# Designing a nanobody against a PRC-barrel protein

The target is a PRC-barrel domain-containing protein from Bacillaceae, possibly just one domain of it. The nanobody's site takes in the target's N-terminus and neighboring strands.

Target: MRTVQALIGLPVISNTTGHEHGRVVDALFDGKEVVGLTVKRTHLFAQHAFLPISEIAHAGQEAVMIAGEQALKPFNREQKMLHPIHTGRRRFKGKPLLSEEGETLGLVEDVYFNVELGTIIGYEVTDGWLSDIKEGRKVVKGQHLVISKERAILSL

Starting nanobody: QVQLQESGGGLVQAGGSLRLSCAASERIEDLLAVGWFRQGPGKEREFAAAILPGSGRTYYADSVKGRFTISRDNDKNTVYLQMNSLKPDDTAVYYCAAQYLELIVYIGKESDYKYWGQGTQVTVSS

Structure prediction before any mutation:
Amino acid sequence: MRTVQALIGLPVISNTTGHEHGRVVDALFDGKEVVGLTVKRTHLFAQHAFLPISEIAHAGQEAVMIAGEQALKPFNREQKMLHPIHTGRRRFKGKPLLSEEGETLGLVEDVYFNVELGTIIGYEVTDGWLSDIKEGRKVVKGQHLVISKERAILSL
Amino acid sequence: QVQLQESGGGLVQAGGSLRLSCAASERIEDLLAVGWFRQGPGKEREFAAAILPGSGRTYYADSVKGRFTISRDNDKNTVYLQMNSLKPDDTAVYYCAAQYLELIVYIGKESDYKYWGQGTQVTVSS
Repeated sequence: MRTVQALIGLPVISNTTGHEHGRVVDALFDGKEVVGLTVKRTHLFAQHAFLPISEIAHAGQEAVMIAGEQALKPFNREQKMLHPIHTGRRRFKGKPLLSEEGETLGLVEDVYFNVELGTIIGYEVTDGWLSDIKEGRKVVKGQHLVISKERAILSL
Repeated sequence: QVQLQESGGGLVQAGGSLRLSCAASERIEDLLAVGWFRQGPGKEREFAAAILPGSGRTYYADSVKGRFTISRDNDKNTVYLQMNSLKPDDTAVYYCAAQYLELIVYIGKESDYKYWGQGTQVTVSS
């Protein structure tokens, strides 16, 4: 399992040419799974690209491997409706996470997922936005969310 | 079920350095957390450091922050604790511990770790 933060900043490299085509800047999810990655292209003025999970050949520790540049798709209206995890106003990171019983689990810091399938496994959360506890952070197992502008509700 | 084996303990002079190793019986990428806990003479076992293999994030107790560095080698299924600027108060048995993802796991909480090594002695002389 990997986290979204661990993928941020990794180069996207073609396994057929060895060329870098961009760098990962975010992941997009629909409340059930990570659908794909947002890639900042190497060209200075190029628009960000969408990399579907199915187009990832291998997610290594140092790079995200693709079969070729055709794996990078244009960003369209449908992808713009997905939830970004790390960037933008609609980002999931920093959102309050609650249980179905209304218990505050914490503020979202990161997302654990299966990179081959996009399946979300769990959430790293802080105990509060004022300060972390002495023992550090916690990780909560769970998959499905109901997401609003203000908060997310975790179904266990 | 993961098995853990510590090594690298020993006697060292104050100000010295030592590197501990924790070999795991399975891929550390399959674990939520691998941590080091320590128990000094007459003291309760306390958290020292942890690494989360999925993110590479590290956490440190205030008493060791800046002096200890936790790291990993995934190819060797091994977690390391580099201990620098050692003090007599660092004298302890050092335990490697690990935990899988459960409903809730607090990263620095000893009772949330189910899998433990047998420990390795570190003695820091003045």

Numbering is sequential along each chain, with no antibody scheme. All structures and binding changes here are a model's predictions, and none is an experimental observation.

At the start, the binder's CDR3 runs along target R137 to K141, pairing through backbone hydrogen bonds, while CDR1 and CDR2 reach target M1, T3, D110, Y112 and E124. Each round mutates the parent sequence, meaning the best design so far, and is compared with it. Mutated positions always belong to the binder.

## Round 1: L101Y+L103D

Q: In CDR3, L101 rests against target I121, V139 and K141, and L103 shares a backbone hydrogen bond with K141. What does L101Y+L103D do?

A: Predicted binding is much weaker, and the parent sequence stays. The model cannot place this binder reliably, so there are no new contacts to explain the loss.

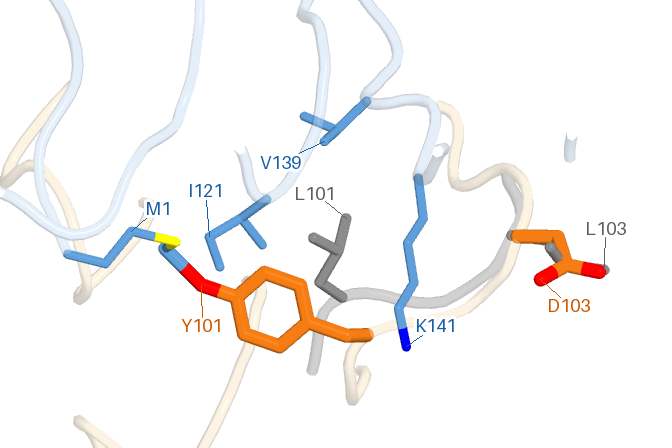
L101Y+L103D near target I121, V139 and K141, with old side chains gray, new ones orange and target residues blue. Each close-up shows one of several predicted models, with close polar atoms joined by dashes; the text goes by what most predictions agree on, which may be fewer bonds.

## Round 2: G108L+K109R

Q: Neither G108 nor K109 in CDR3 touches the target consistently. How does G108L+K109R fare?

A: It comes out ahead in the prediction and becomes the parent sequence. L108 lies against target E135 and G136 and forms a backbone hydrogen bond with E135, while R109 makes a salt bridge to that glutamate. Binder Y106 gains a hydrogen bond to target D127, though CDR2 gives up bonds to D110 and E124. Anchoring more of CDR3 probably outweighs those losses.

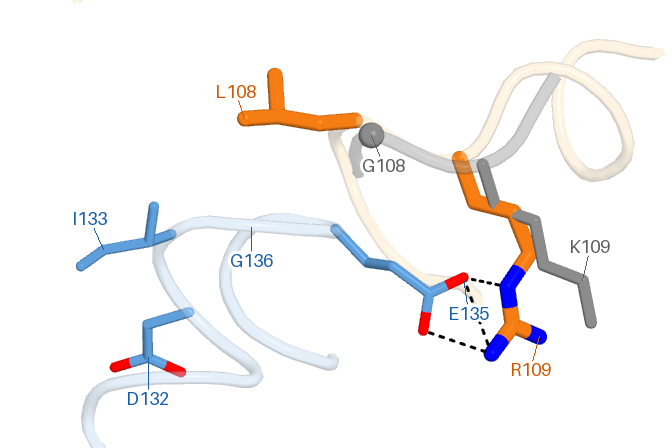
G108L+K109R beside target I133, E135 and G136.

## Round 3: L52I+G54V

Q: In CDR2, L52 grazes target Y112, and G54 makes a backbone hydrogen bond with target T3. What follows from L52I+G54V?

A: A large predicted loss, so neither is kept. I52 remains marginal, and V54 meets target M1 and Y112 but loses the T3 bond. Binder E29 and L32 also let go of M1. A branched side chain may be too bulky beside the N-terminus.

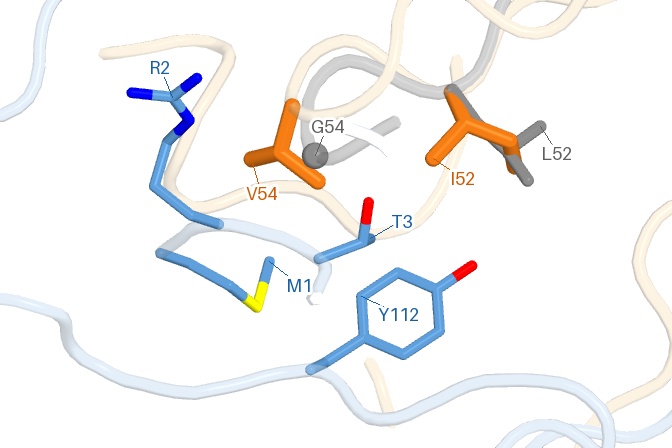
L52I+G54V with target M1, T3 and Y112.

## Round 4: E29L+I107V

Q: E29 in CDR1 bonds to the backbone of target M1. I107 in CDR3 leans on target G136 and R137, pairing with the R137 backbone. What about E29L+I107V?

A: The pair is expected to hurt badly and is dropped. No dependable binding geometry emerges, which leaves the cause unclear.

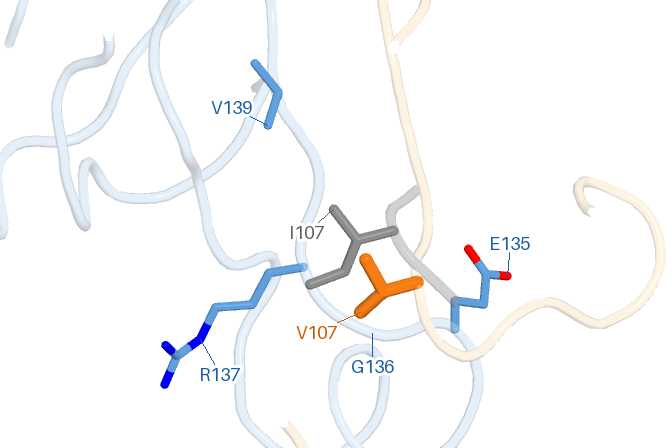
I107V near target G136, R137 and V139.

## Round 5: L101Y+I107N

Q: L101 still contacts target I121, V139 and K141, and I107 contacts G136 and R137. How does L101Y+I107N compare?

A: It comes out far behind in the prediction and is discarded. Y101 adds hydrogen bonds to the target backbone at V140 and K141. N107 adds one at R137 but no longer rests against that residue. The new bonds may not repay the cost of burying polar groups where aliphatic side chains sat.

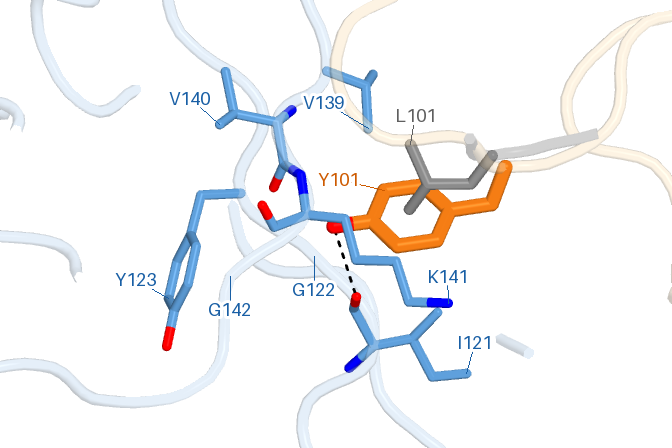
L101Y among target I121, G122, V139, V140 and K141.

## Round 6: G54E+Y106S

Q: G54 bonds to the target T3 backbone, while Y106 in CDR3 lies against target E135 and K138 and hydrogen-bonds to D127. What is the effect of G54E+Y106S?

A: It is predicted to be strongly deleterious, leaving the parent sequence unchanged. E54 gains a salt bridge with target R2, but the backbone-to-backbone bond with T3 goes. S106 hardly reaches the target and loses D127. Removing the ring plausibly costs more than the salt bridge returns.

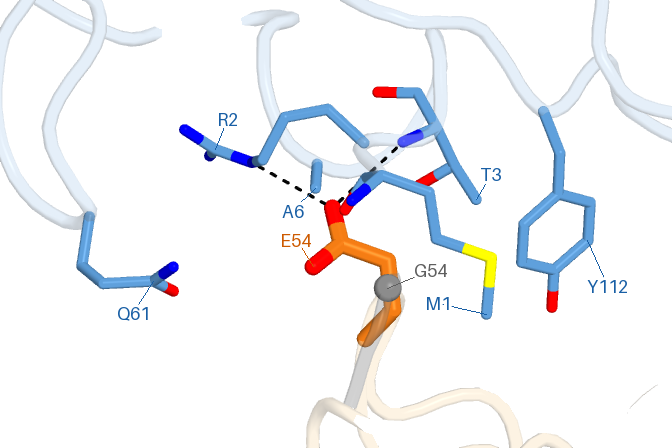
G54E near target R2, T3 and Y112.

## Round 7: G54A+S55A

Q: G54 has its backbone bond to target T3, and its CDR2 neighbor S55 sits against the same threonine. What happens with G54A+S55A?

A: Predicted binding is stronger, and both mutations carry forward. A54 keeps the T3 bond and adds contact with target M1, R2 and Y112, whereas A55 only brushes the surface. Binder E29 loses its bond to M1. A methyl group at 54 seems to fill space without disturbing the backbone, although A55 may contribute too.

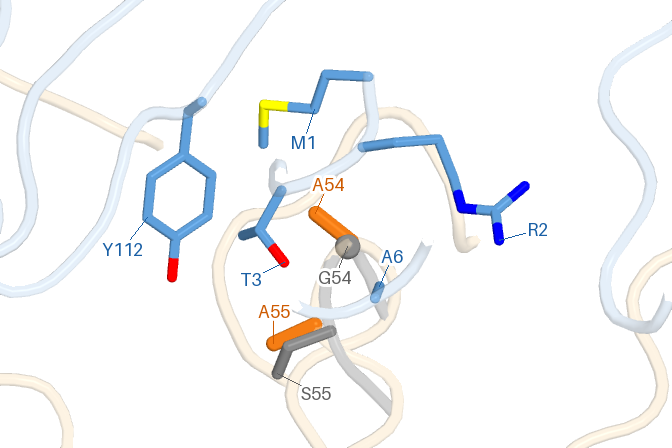
G54A+S55A beside target M1, R2, T3, A6 and Y112.

## Round 8: V105I+R109H

Q: In CDR3, V105 pairs with the backbone of target V139, and R109 has its salt bridge to E135. Where does V105I+R109H land?

A: Far behind in the prediction, so it is set aside. I105 keeps the pairing, but H109 offers only a hydrogen bond to the E135 backbone, and binder Y106 loses target D127. Histidine is shorter than arginine and mostly uncharged, so the missing salt bridge is a likely factor.

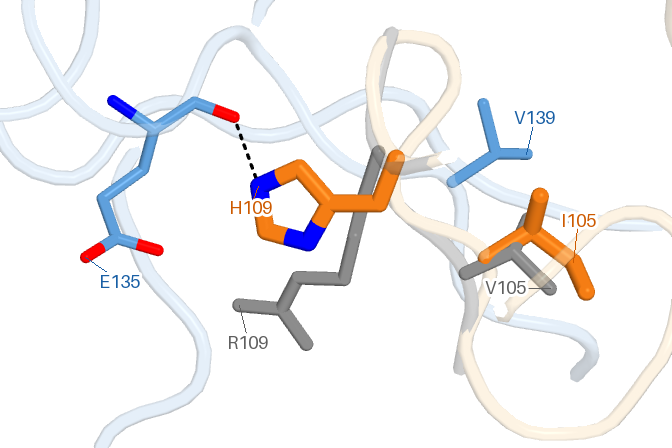
V105I+R109H with target E135 and V139.

## Round 9: A54Y+L101Y

Q: A54 touches target M1, R2 and Y112 and bonds to T3, while L101 meets I121, V139 and K141. What comes of A54Y+L101Y?

A: The result is a large predicted loss, and the parent sequence stands. Y54 turns toward target F113 and N114, giving up the T3 bond, and Y101 loses K141. The rings may be too big for these spots. Tyrosine at 101 has now appeared in three failing pairs, though never alone.

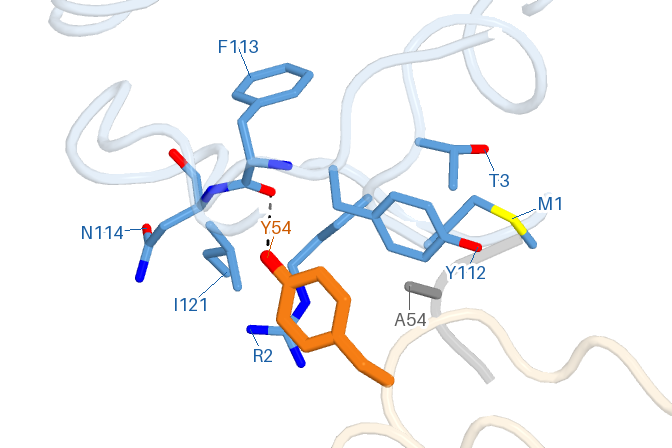
A54Y near target R2, T3, F113 and N114.

## Round 10: L101I+L103E

Q: L101 lies against target I121, V139 and K141, and L103 bonds to the K141 backbone. How does L101I+L103E do?

A: It is expected to help and becomes the parent sequence. I101 keeps the leucine's contacts and also reaches target M1, Y112 and G122. E103 retains the backbone bond, and binder E102 adds another to K141. Isoleucine's shape appears to suit this largely hydrophobic patch. Glutamate might also benefit from the nearby lysine, but no salt bridge is seen.

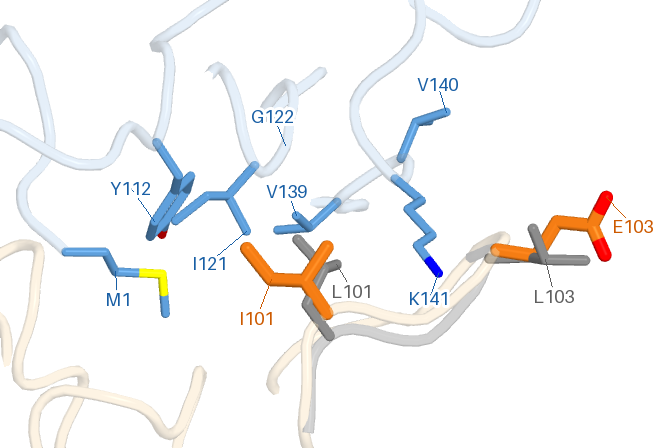
L101I+L103E among target M1, Y112, I121, G122, V139 and K141.

## Round 11: A55W+Y106F

Q: A55 skims target T3, A6 and Y112, and Y106 bonds to D127 while contacting E135 and K138. What does A55W+Y106F bring?

A: Much weaker predicted binding, so it is not adopted. The model finds no trustworthy arrangement. Phenylalanine lacks the hydroxyl that bonds to D127, and tryptophan could crowd CDR2, but no contacts are available to test either idea.

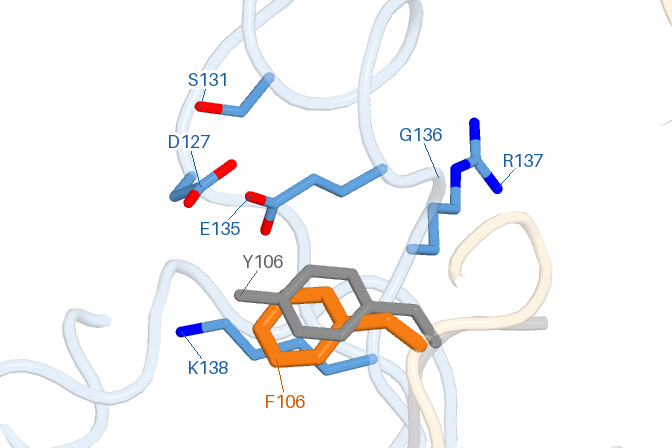
Y106F near target D127, E135 and K138.

## Round 12: A55S+I101L

Q: A55 makes only glancing contact, while I101 spans target M1, Y112, I121, G122, V139 and K141. What if A55S+I101L restores both starting residues?

A: The reversal is predicted to be deleterious, so A55 and I101 stay. S55 regains contact with target T3, but L101 loses M1, Y112 and G122, and binder E102 drops its bond to K141. This is consistent with isoleucine fitting better, though the two mutations are not separated.

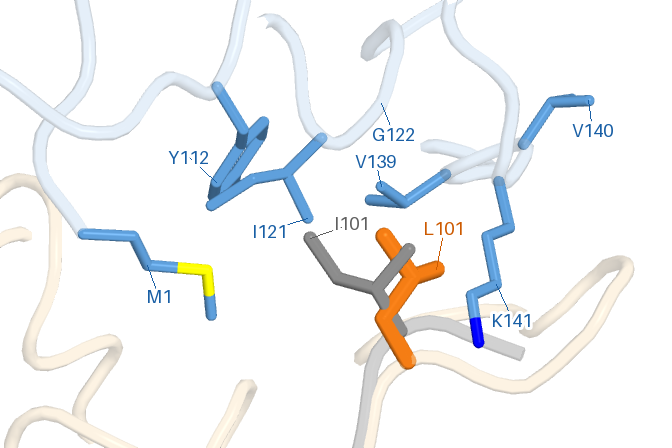
I101L with target M1, Y112, I121, V139 and K141.

## Round 13: I104V+L108G

Q: In CDR3, I104 touches target K138, and L108 lies along E135 and G136, bonded to the E135 backbone. How does I104V+L108G turn out?

A: It is expected to hurt and is left behind. V104 still touches K138, but G108 bonds to the target I133 backbone instead. Binder Y106, I107 and R109 all lose contacts, suggesting that leucine helps hold this stretch of the loop in place.

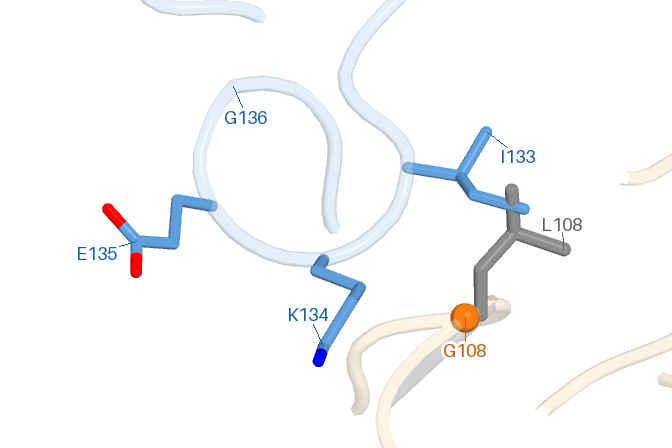
L108G beside target I133, E135 and G136.

## Round 14: D30Y+L108T

Q: D30 in CDR1 is at the fringe of target M1, and L108 holds E135 and G136. What is the outcome of D30Y+L108T?

A: Predicted binding is far weaker, and the parent sequence is retained. Y30 stays peripheral, while T108 has no lasting contact. The bonds from binder A54 to target T3 and from Y106 to D127 also disappear. Like glycine, threonine may be too small to stand in for leucine.

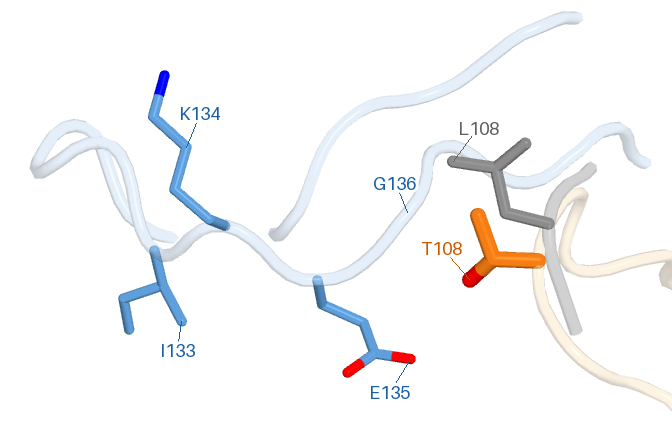
L108T near target E135 and G136.

## Round 15: L32Y+Y106I

Q: L32 in CDR1 sits against target Y112 and V139, and Y106 engages D127, E135 and K138. What does L32Y+Y106I change?

A: It brings a large predicted loss and is not kept. Y32 touches the same residues, and I106 retains E135 and K138 but cannot bond to D127. Backbone bonds from binder A54 to target T3 and from I107 to R137 vanish too, hinting that the whole binder sits less well.

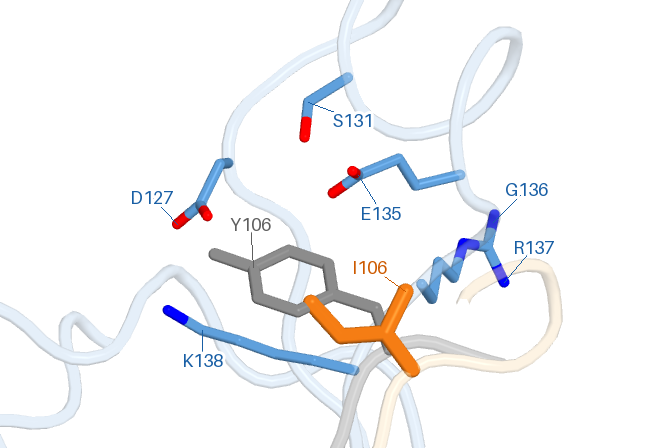
Y106I with target D127, E135 and K138.

## The best design

The best design carries G54A+S55A+L101I+L103E+G108L+K109R. It comes out far ahead of the start in the prediction, with a confidently modelled interface.

Final nanobody: QVQLQESGGGLVQAGGSLRLSCAASERIEDLLAVGWFRQGPGKEREFAAAILPAAGRTYYADSVKGRFTISRDNDKNTVYLQMNSLKPDDTAVYYCAAQYIEEIVYILRESDYKYWGQGTQVTVSS

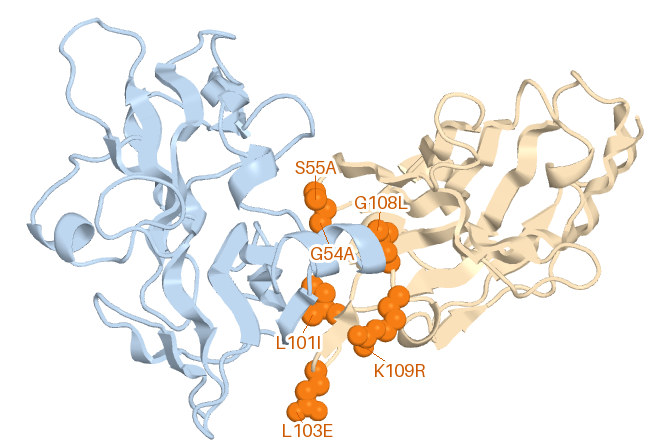
The whole final complex, with the target pale blue, the binder pale orange and side chains that differ from the start as orange spheres.

## What this target wants

The predictions favor a CDR3 whose backbone pairs with target E135, R137, V139 and K141. Along it, they prefer isoleucine at binder 101 for the patch around target Y112, I121 and V139, tyrosine at 106 to reach D127, and aliphatic side chains at 107 and 108 against G136. Arginine at 109 supplies a positive charge for E135, and glutamate is accommodated at 103.

Outside CDR3, they favor alanines at binder 54 and 55, with 54 keeping its backbone bond to target T3. Binder L32 covers target Y112 and V139, and R57 forms a salt bridge with E124, despite lying near the positively charged R137.

The predictions disfavor anything larger than alanine at 54, tyrosine at 101, replacing Y106, small residues at 108 and histidine at 109. Extra hydrogen bonds or salt bridges do not guarantee a predicted gain. Because every round changes two positions, each single-residue preference remains an inference.